The starting design was an 83-residue minibinder that laid two helices across a surface of Bacillus subtilis arsenate reductase made mostly of loops.

Target sequence: MENKIIYFLCTGNSCRSQMAEGWAKQYLGDEWKVYSAGIEAHGLNPNAVKAMKEVGIDISNQTSDIIDSDILNNADLVVTLCGDAADKCPMTPPHVKREHWGFDDPARAQGTEEEKWAFFQRVRDEIGNRLKEFAETGK

Starting binder: DVERINARIERLIWKLFYELERAEKEAKKKGDKKLTKFAERNIIELLKEGQDFFDGPNEEGRRKMIRVLRRLARNLRKLERAL

Predicted starting complex, target first:
Amino acid sequence: MENKIIYFLCTGNSCRSQMAEGWAKQYLGDEWKVYSAGIEAHGLNPNAVKAMKEVGIDISNQTSDIIDSDILNNADLVVTLCGDAADKCPMTPPHVKREHWGFDDPARAQGTEEEKWAFFQRVRDEIGNRLKEFAETGK
Amino acid sequence: DVERINARIERLIWKLFYELERAEKEAKKKGDKKLTKFAERNIIELLKEGQDFFDGPNEEGRRKMIRVLRRLARNLRKLERAL
Repeated sequence: MENKIIYFLCTGNSCRSQMAEGWAKQYLGDEWKVYSAGIEAHGLNPNAVKAMKEVGIDISNQTSDIIDSDILNNADLVVTLCGDAADKCPMTPPHVKREHWGFDDPARAQGTEEEKWAFFQRVRDEIGNRLKEFAETGK
Repeated sequence: DVERINARIERLIWKLFYELERAEKEAKKKGDKKLTKFAERNIIELLKEGQDFFDGPNEEGRRKMIRVLRRLARNLRKLERAL
């Protein structure tokens, strides 16, 4: 039996999809192959690494990648993480199951440094909670 | 009408996507990194431009998307000849 593929997509593959990859590897176990990508590859955001480390998950070895068409075409589930119209996710093939789990982009948070960090932590936890729910229900 | 035109554009996008993906796979199989990268760039542009269009379809966007599709189809033919 081959493992199922889940593919997390955002614009730059730097924050939200990287954190989703980390959470998914924690929650989904070995039955899923977990990948992430973006329309662009902006590099793994150090704040994403720091935020995930706070919850005991090391994503420092993950890479920032542009979409691989082979993974996209063969994914069992594509999850798009973009939050609003200015924050664009790619089109996905119609035969591929797609779900949209929109989250605010923590890199664009406004306010004091404390407020921006709290916002980053909240988005991290929202993504984690969503992945936990998916792991428990399959939905 | 406009809904039928947009639907046809979407179908053309996916037709071209699958053709470009097949060409990319053939380039990879032959070990031709230059052609593989060329195919990959065209796929990414297709997905980006398609999403841009469907985020807010209007007449100008439709004309642009059709031009993009024509250009990427020409690029596909270049790939096929090289393979």

The binder's I13, W14, L47, Q51 and F54 gathered around target M91. Its first helix continued past the target's polar S69, D70 and N73, while its second met target I39, I67 and K88. All structures and effects here came from comparing computed models, and none was measured. Each step altered the parent sequence, meaning the best design up to that point.

## Step 1: position 44

Changing I to L at position 44 seemed to leave predicted complex formation unaffected. On the second helix, isoleucine had rested against target I67, and leucine reached both I66 and I67. The similar side chains appeared interchangeable, and I44 stayed.

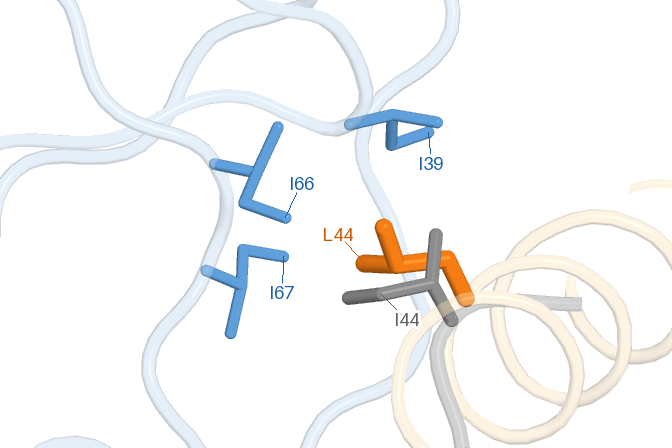
I to L at position 44, with the old side chain gray, the new one orange, and target I39, I66 and I67 blue. In every panel, a dashed line is a polar contact in that particular model; the text follows the consensus of the predictions, so the two can differ.

## Step 2: position 40

Upon substitution of E to I at position 40, the modelled complex formed less readily. The second-helix glutamate had only grazed target I66. The variant could not be placed reliably, so contacts offered no explanation, and it was dropped.

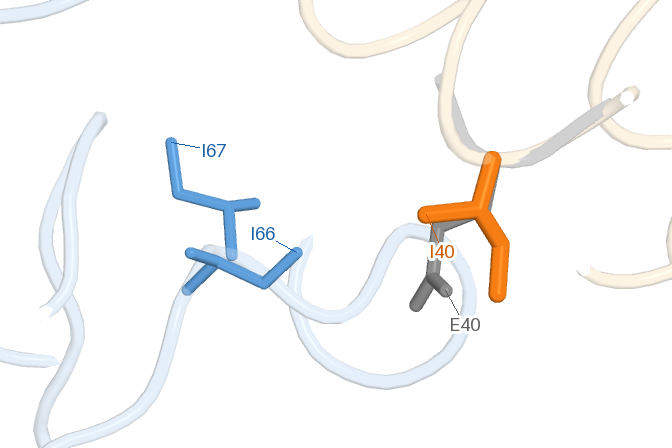
E to I at position 40, overlaid on the parent's pose near target I66 and I67.

## Step 3: position 52

With D changed to H at position 52, predicted binding was about the same as the parent's. Aspartate had formed a salt bridge from the second helix to target K88, whereas histidine found no lasting partner. The bridge appeared dispensable, though D52 was retained.

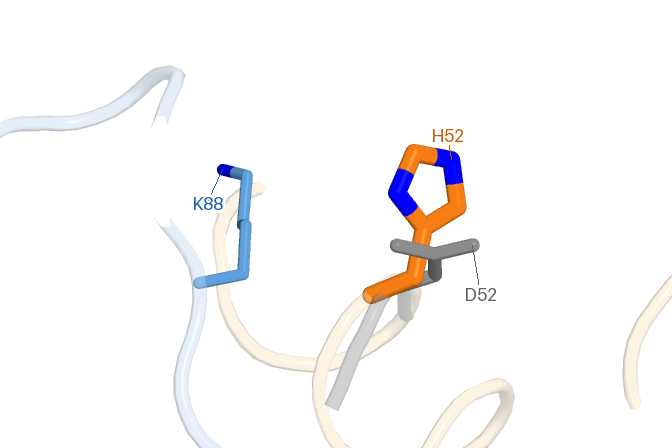
D to H at position 52, with target K88.

## Step 4: position 25

The form with K to R at position 25 was predicted to grip just as tightly. Arginine kept the charge but lost lysine's salt bridge to target D70, and its first-helix neighbor E21 let go of target N73. These losses apparently cost little; the parent sequence stood.

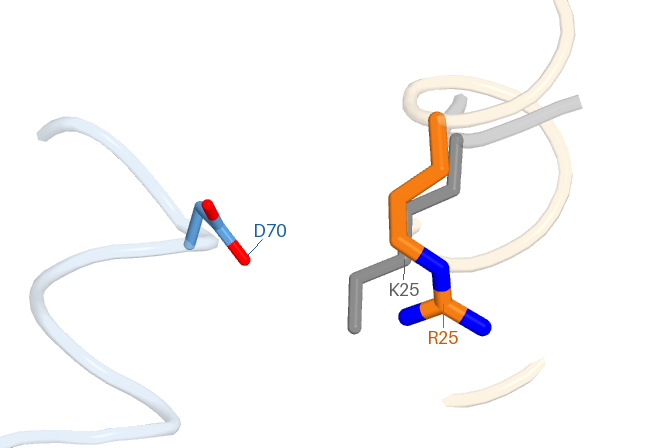
K to R at position 25, with target D70.

## Step 5: position 40

The binder with E to Q at position 40 was predicted to outbind the parent sequence, and replaced it. Glutamine settled against target I66, which glutamate had only brushed, and binder I44 gained contact with target I39. Since isoleucine had also removed the charge, glutamine's length or polar amide probably mattered.

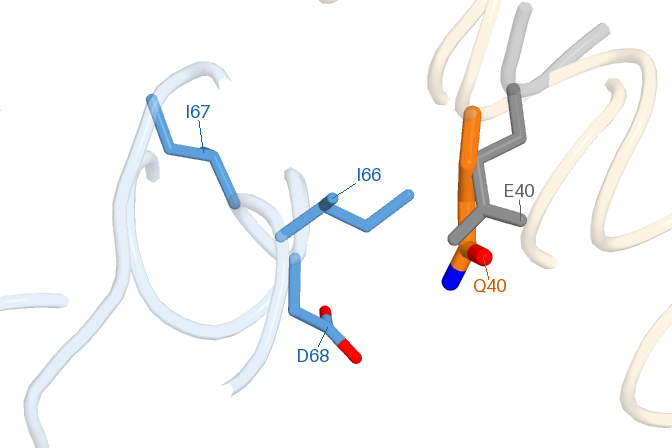
E to Q at position 40, with target I66, I67 and D68.

## Step 6: position 21

Changing E to M at position 21 pushed predicted binding sharply upward, and was carried forward. The first-helix glutamate had hydrogen-bonded to target N73 but sat near the negative D70. Methionine lay against target S69 and N73, plausibly relieving repulsion while filling the space. Binder Y18 gained a hydrogen bond to target N73 and binder L47 reached target I67, although binder D55 lost its bridge to target K88.

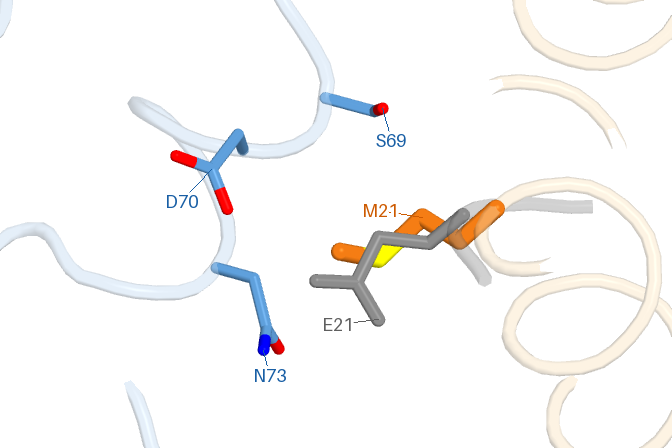
E to M at position 21, with target S69, D70 and N73.

## Step 7: position 51

Relative to the parent sequence, Q to F at position 51 seemed to disfavor the modelled complex. The second-helix glutamine had touched target P90 and M91 and hydrogen-bonded to the M91 backbone. Phenylalanine met target C89 and P90 but could not supply that bond, a likely reason for the decline. Q51 stayed.

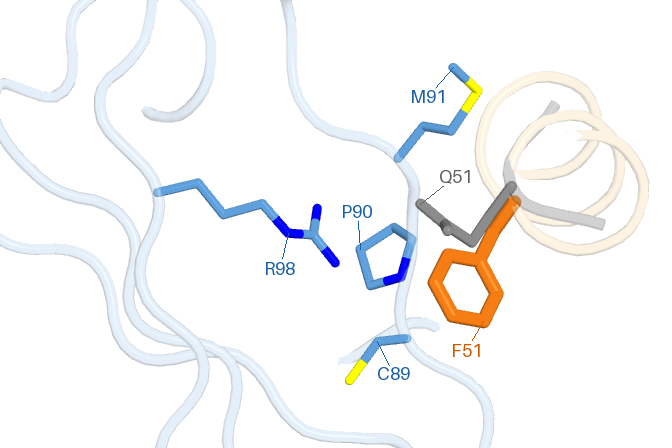
Q to F at position 51, with target C89, P90, M91 and R98.

## Step 8: position 54

After substitution of F to D at position 54, the computed complex formed just as readily. Both side chains reached target M91 from the second helix. Binder Q51 gained a hydrogen bond to target R98, while binder L47 lost its packing against M91. The ring seemed inessential, but the parent sequence was kept.

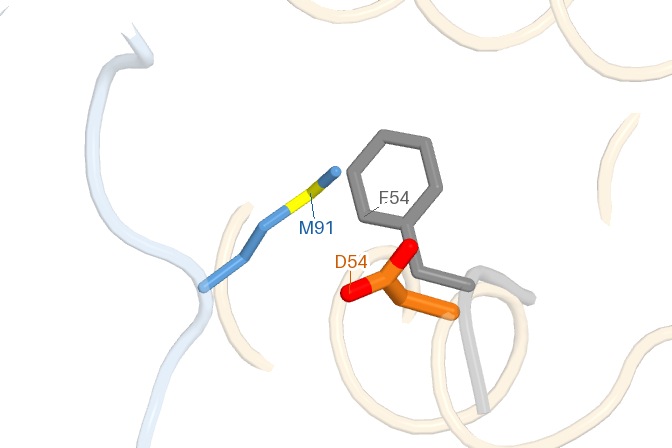
F to D at position 54, with target M91.

## Step 9: position 47

With L changed to W at position 47, predicted binding was far weaker. The second-helix leucine had nestled among target I67, L72 and M91, its backbone hydrogen-bonded to that of M91. Tryptophan gave no trustworthy placement, perhaps because it was too bulky, and was discarded.

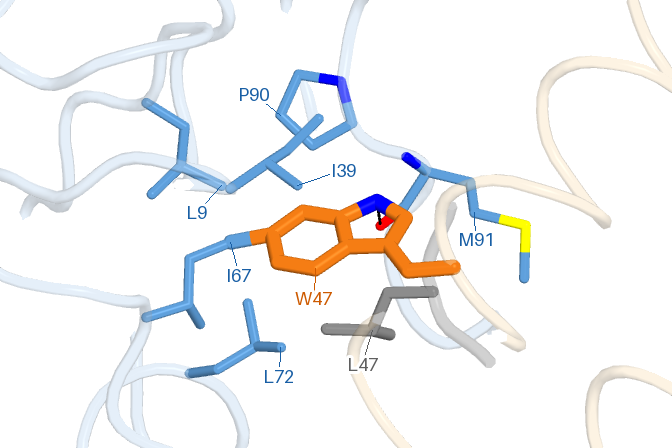
L to W at position 47, with target L9, I39, I67, L72, P90 and M91.

## Step 10: position 47

The form with L to E at position 47 was predicted to grip far less tightly. Its position on the target was also uncertain, but putting a charge among leucine's nonpolar partners would probably be costly. Together, the two substitutions suggested that both size and hydrophobicity mattered, and L47 remained.

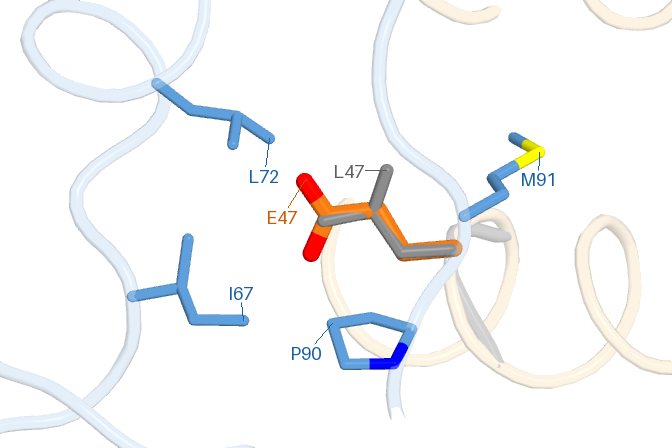
L to E at position 47, overlaid on the parent's pose near target I67, L72, P90 and M91.

## Step 11: position 51

The binder with Q to I at position 51 underperformed the parent sequence in the prediction and was set aside. Isoleucine touched target I39, K88 and P90, and binder K48 gained a salt bridge to target E40. However, the hydrogen bonds from binder positions 51 and 47 to the target's M91 backbone both disappeared. As with phenylalanine, nonpolar contact apparently could not replace the amide.

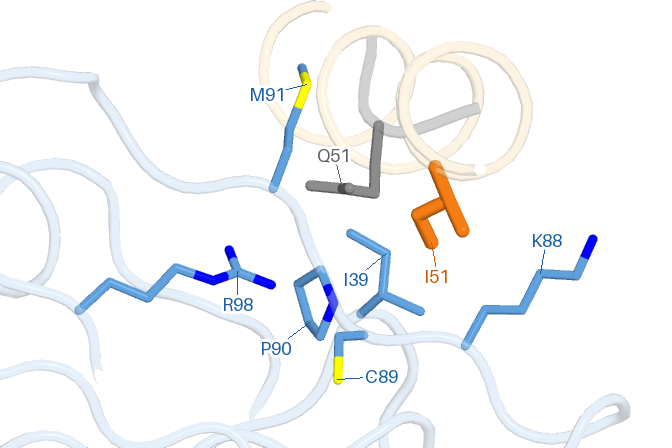
Q to I at position 51, with target I39, K88, C89, P90, M91 and R98.

## Step 12: position 24

Changing E to Y at position 24 pushed predicted binding steeply downward, so E24 stayed. The first-helix glutamate had hydrogen-bonded to target S69, whereas tyrosine lay against target I66. Binder F17, M21 and I43 lost contact with target P93, N73 and S69 respectively, suggesting that the binder had shifted as a whole.

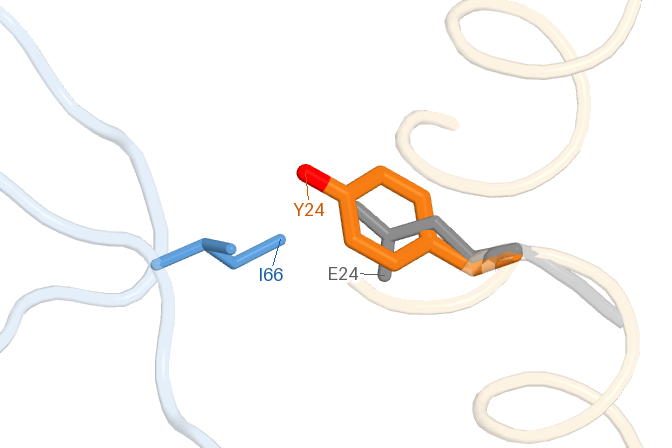
E to Y at position 24, with the parent overlaid on the new pose near target I66.

## Step 13: position 46

Changing L to V at position 46 appeared to leave modelled complex formation unaffected, and was not adopted. The shorter valine lost leucine's contact with target M91, and its second-helix neighbors L47 and Q51 lost interactions there too. New contacts from binder E10 to target M91 and binder Q51 to target R98 may have compensated.

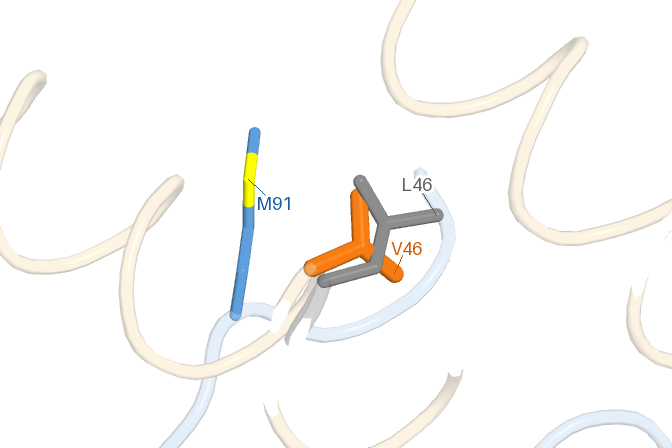
L to V at position 46, with target M91.

## Step 14: position 21

Upon substitution of M to I at position 21, the predicted complex formed less readily. Isoleucine still touched target S69 but missed N73. Binder Y18 also lost N73, and binder F17 lost S69. Methionine was retained; its longer, unbranched chain seemed to offer more than the mere absence of charge.

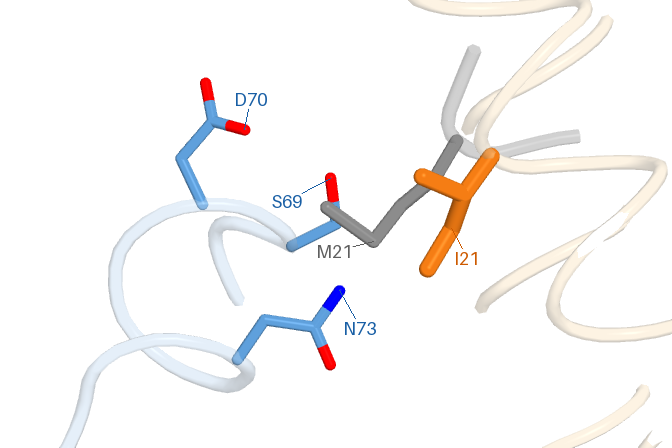
M to I at position 21, with target S69, D70 and N73.

## Step 15: position 46

With L changed to M at position 46, computed binding was about level with the parent's. Methionine leaned on target M91 as leucine had. Like valine, it pointed to a tolerant position, and L46 was kept.

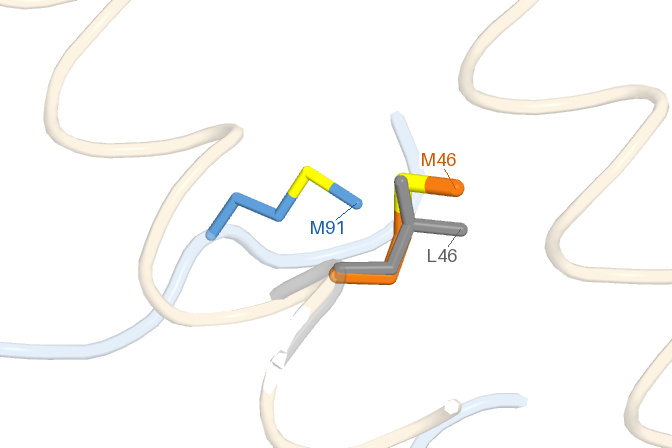
L to M at position 46, with target M91.

## Step 16: position 13

The form with I to V at position 13 was expected to hold the target just as tightly. The smaller valine still reached target M91 from the first helix, which apparently sufficed, even though binder L47 lost contact with target I67 and L72. The parent sequence stood.

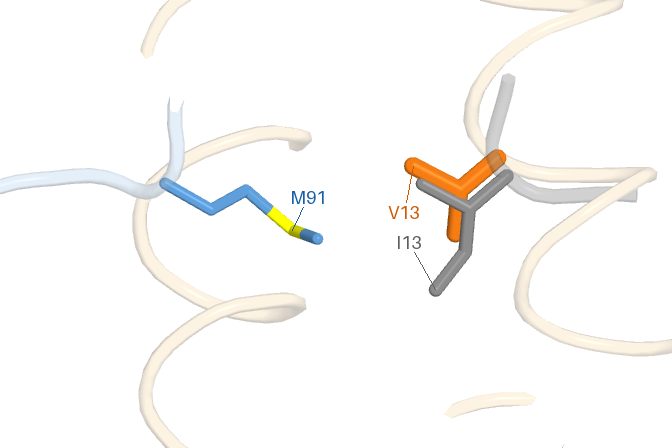
I to V at position 13, with target M91.

## Step 17: position 48

The binder with K to V at position 48 was predicted to outbind the parent sequence, and succeeded it. The second-helix lysine had touched target I39, while valine met I39, K88 and P90. A compact nonpolar group may have fitted better while removing a positive charge near target K88. Binder L47 traded target I67 and L72 for P90, and binder Q51 lost its hydrogen bond to target M91, so that bond alone probably did not explain glutamine's advantage.

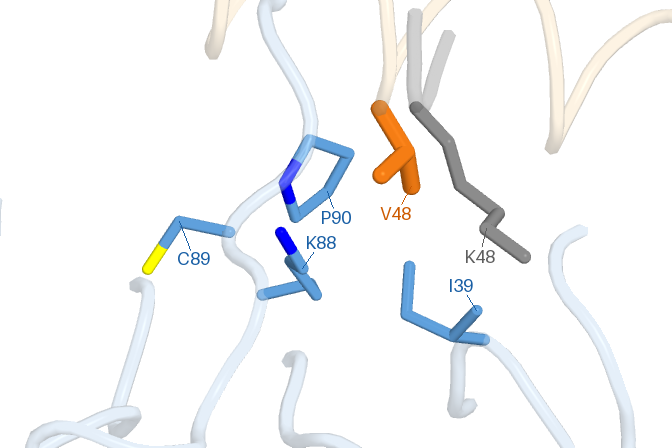
K to V at position 48, with target I39, K88, C89 and P90.

## What the predictions favored

The best design combined E to Q at position 40, E to M at position 21 and K to V at position 48, and its predicted binding was far better than the starting design's.

Final binder: DVERINARIERLIWKLFYELMRAEKEAKKKGDKKLTKFAQRNIIELLVEGQDFFDGPNEEGRRKMIRVLRRLARNLRKLERAL

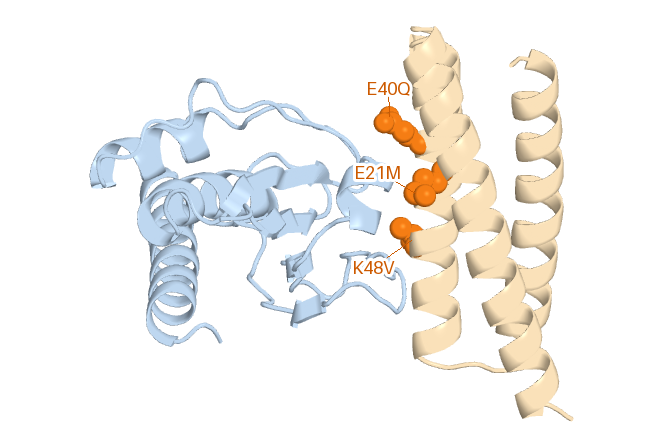
The final complex, with the target pale blue, the binder pale orange and the side chains that differed from the start as orange spheres.

Around target P90 and M91, the predictions favored a medium-sized hydrophobic leucine at binder position 47, glutamine at 51 and compact valine at 48. Around target S69, D70 and N73, they favored long, uncharged methionine at 21 and hydrogen-bonding glutamate at 24, with glutamine at 40 beside target I66. The binder's aromatic W14, F17 and Y18 also lined the interface but were never varied. Binder positions 13, 25, 44, 46, 52 and 54 tolerated the substitutions tried.

The predictions argued most strongly against tryptophan or glutamate at 47, tyrosine at 24, and a negative charge at 21 beside target D70. They also disfavored isoleucine at 21 or 40, and phenylalanine or isoleucine at 51.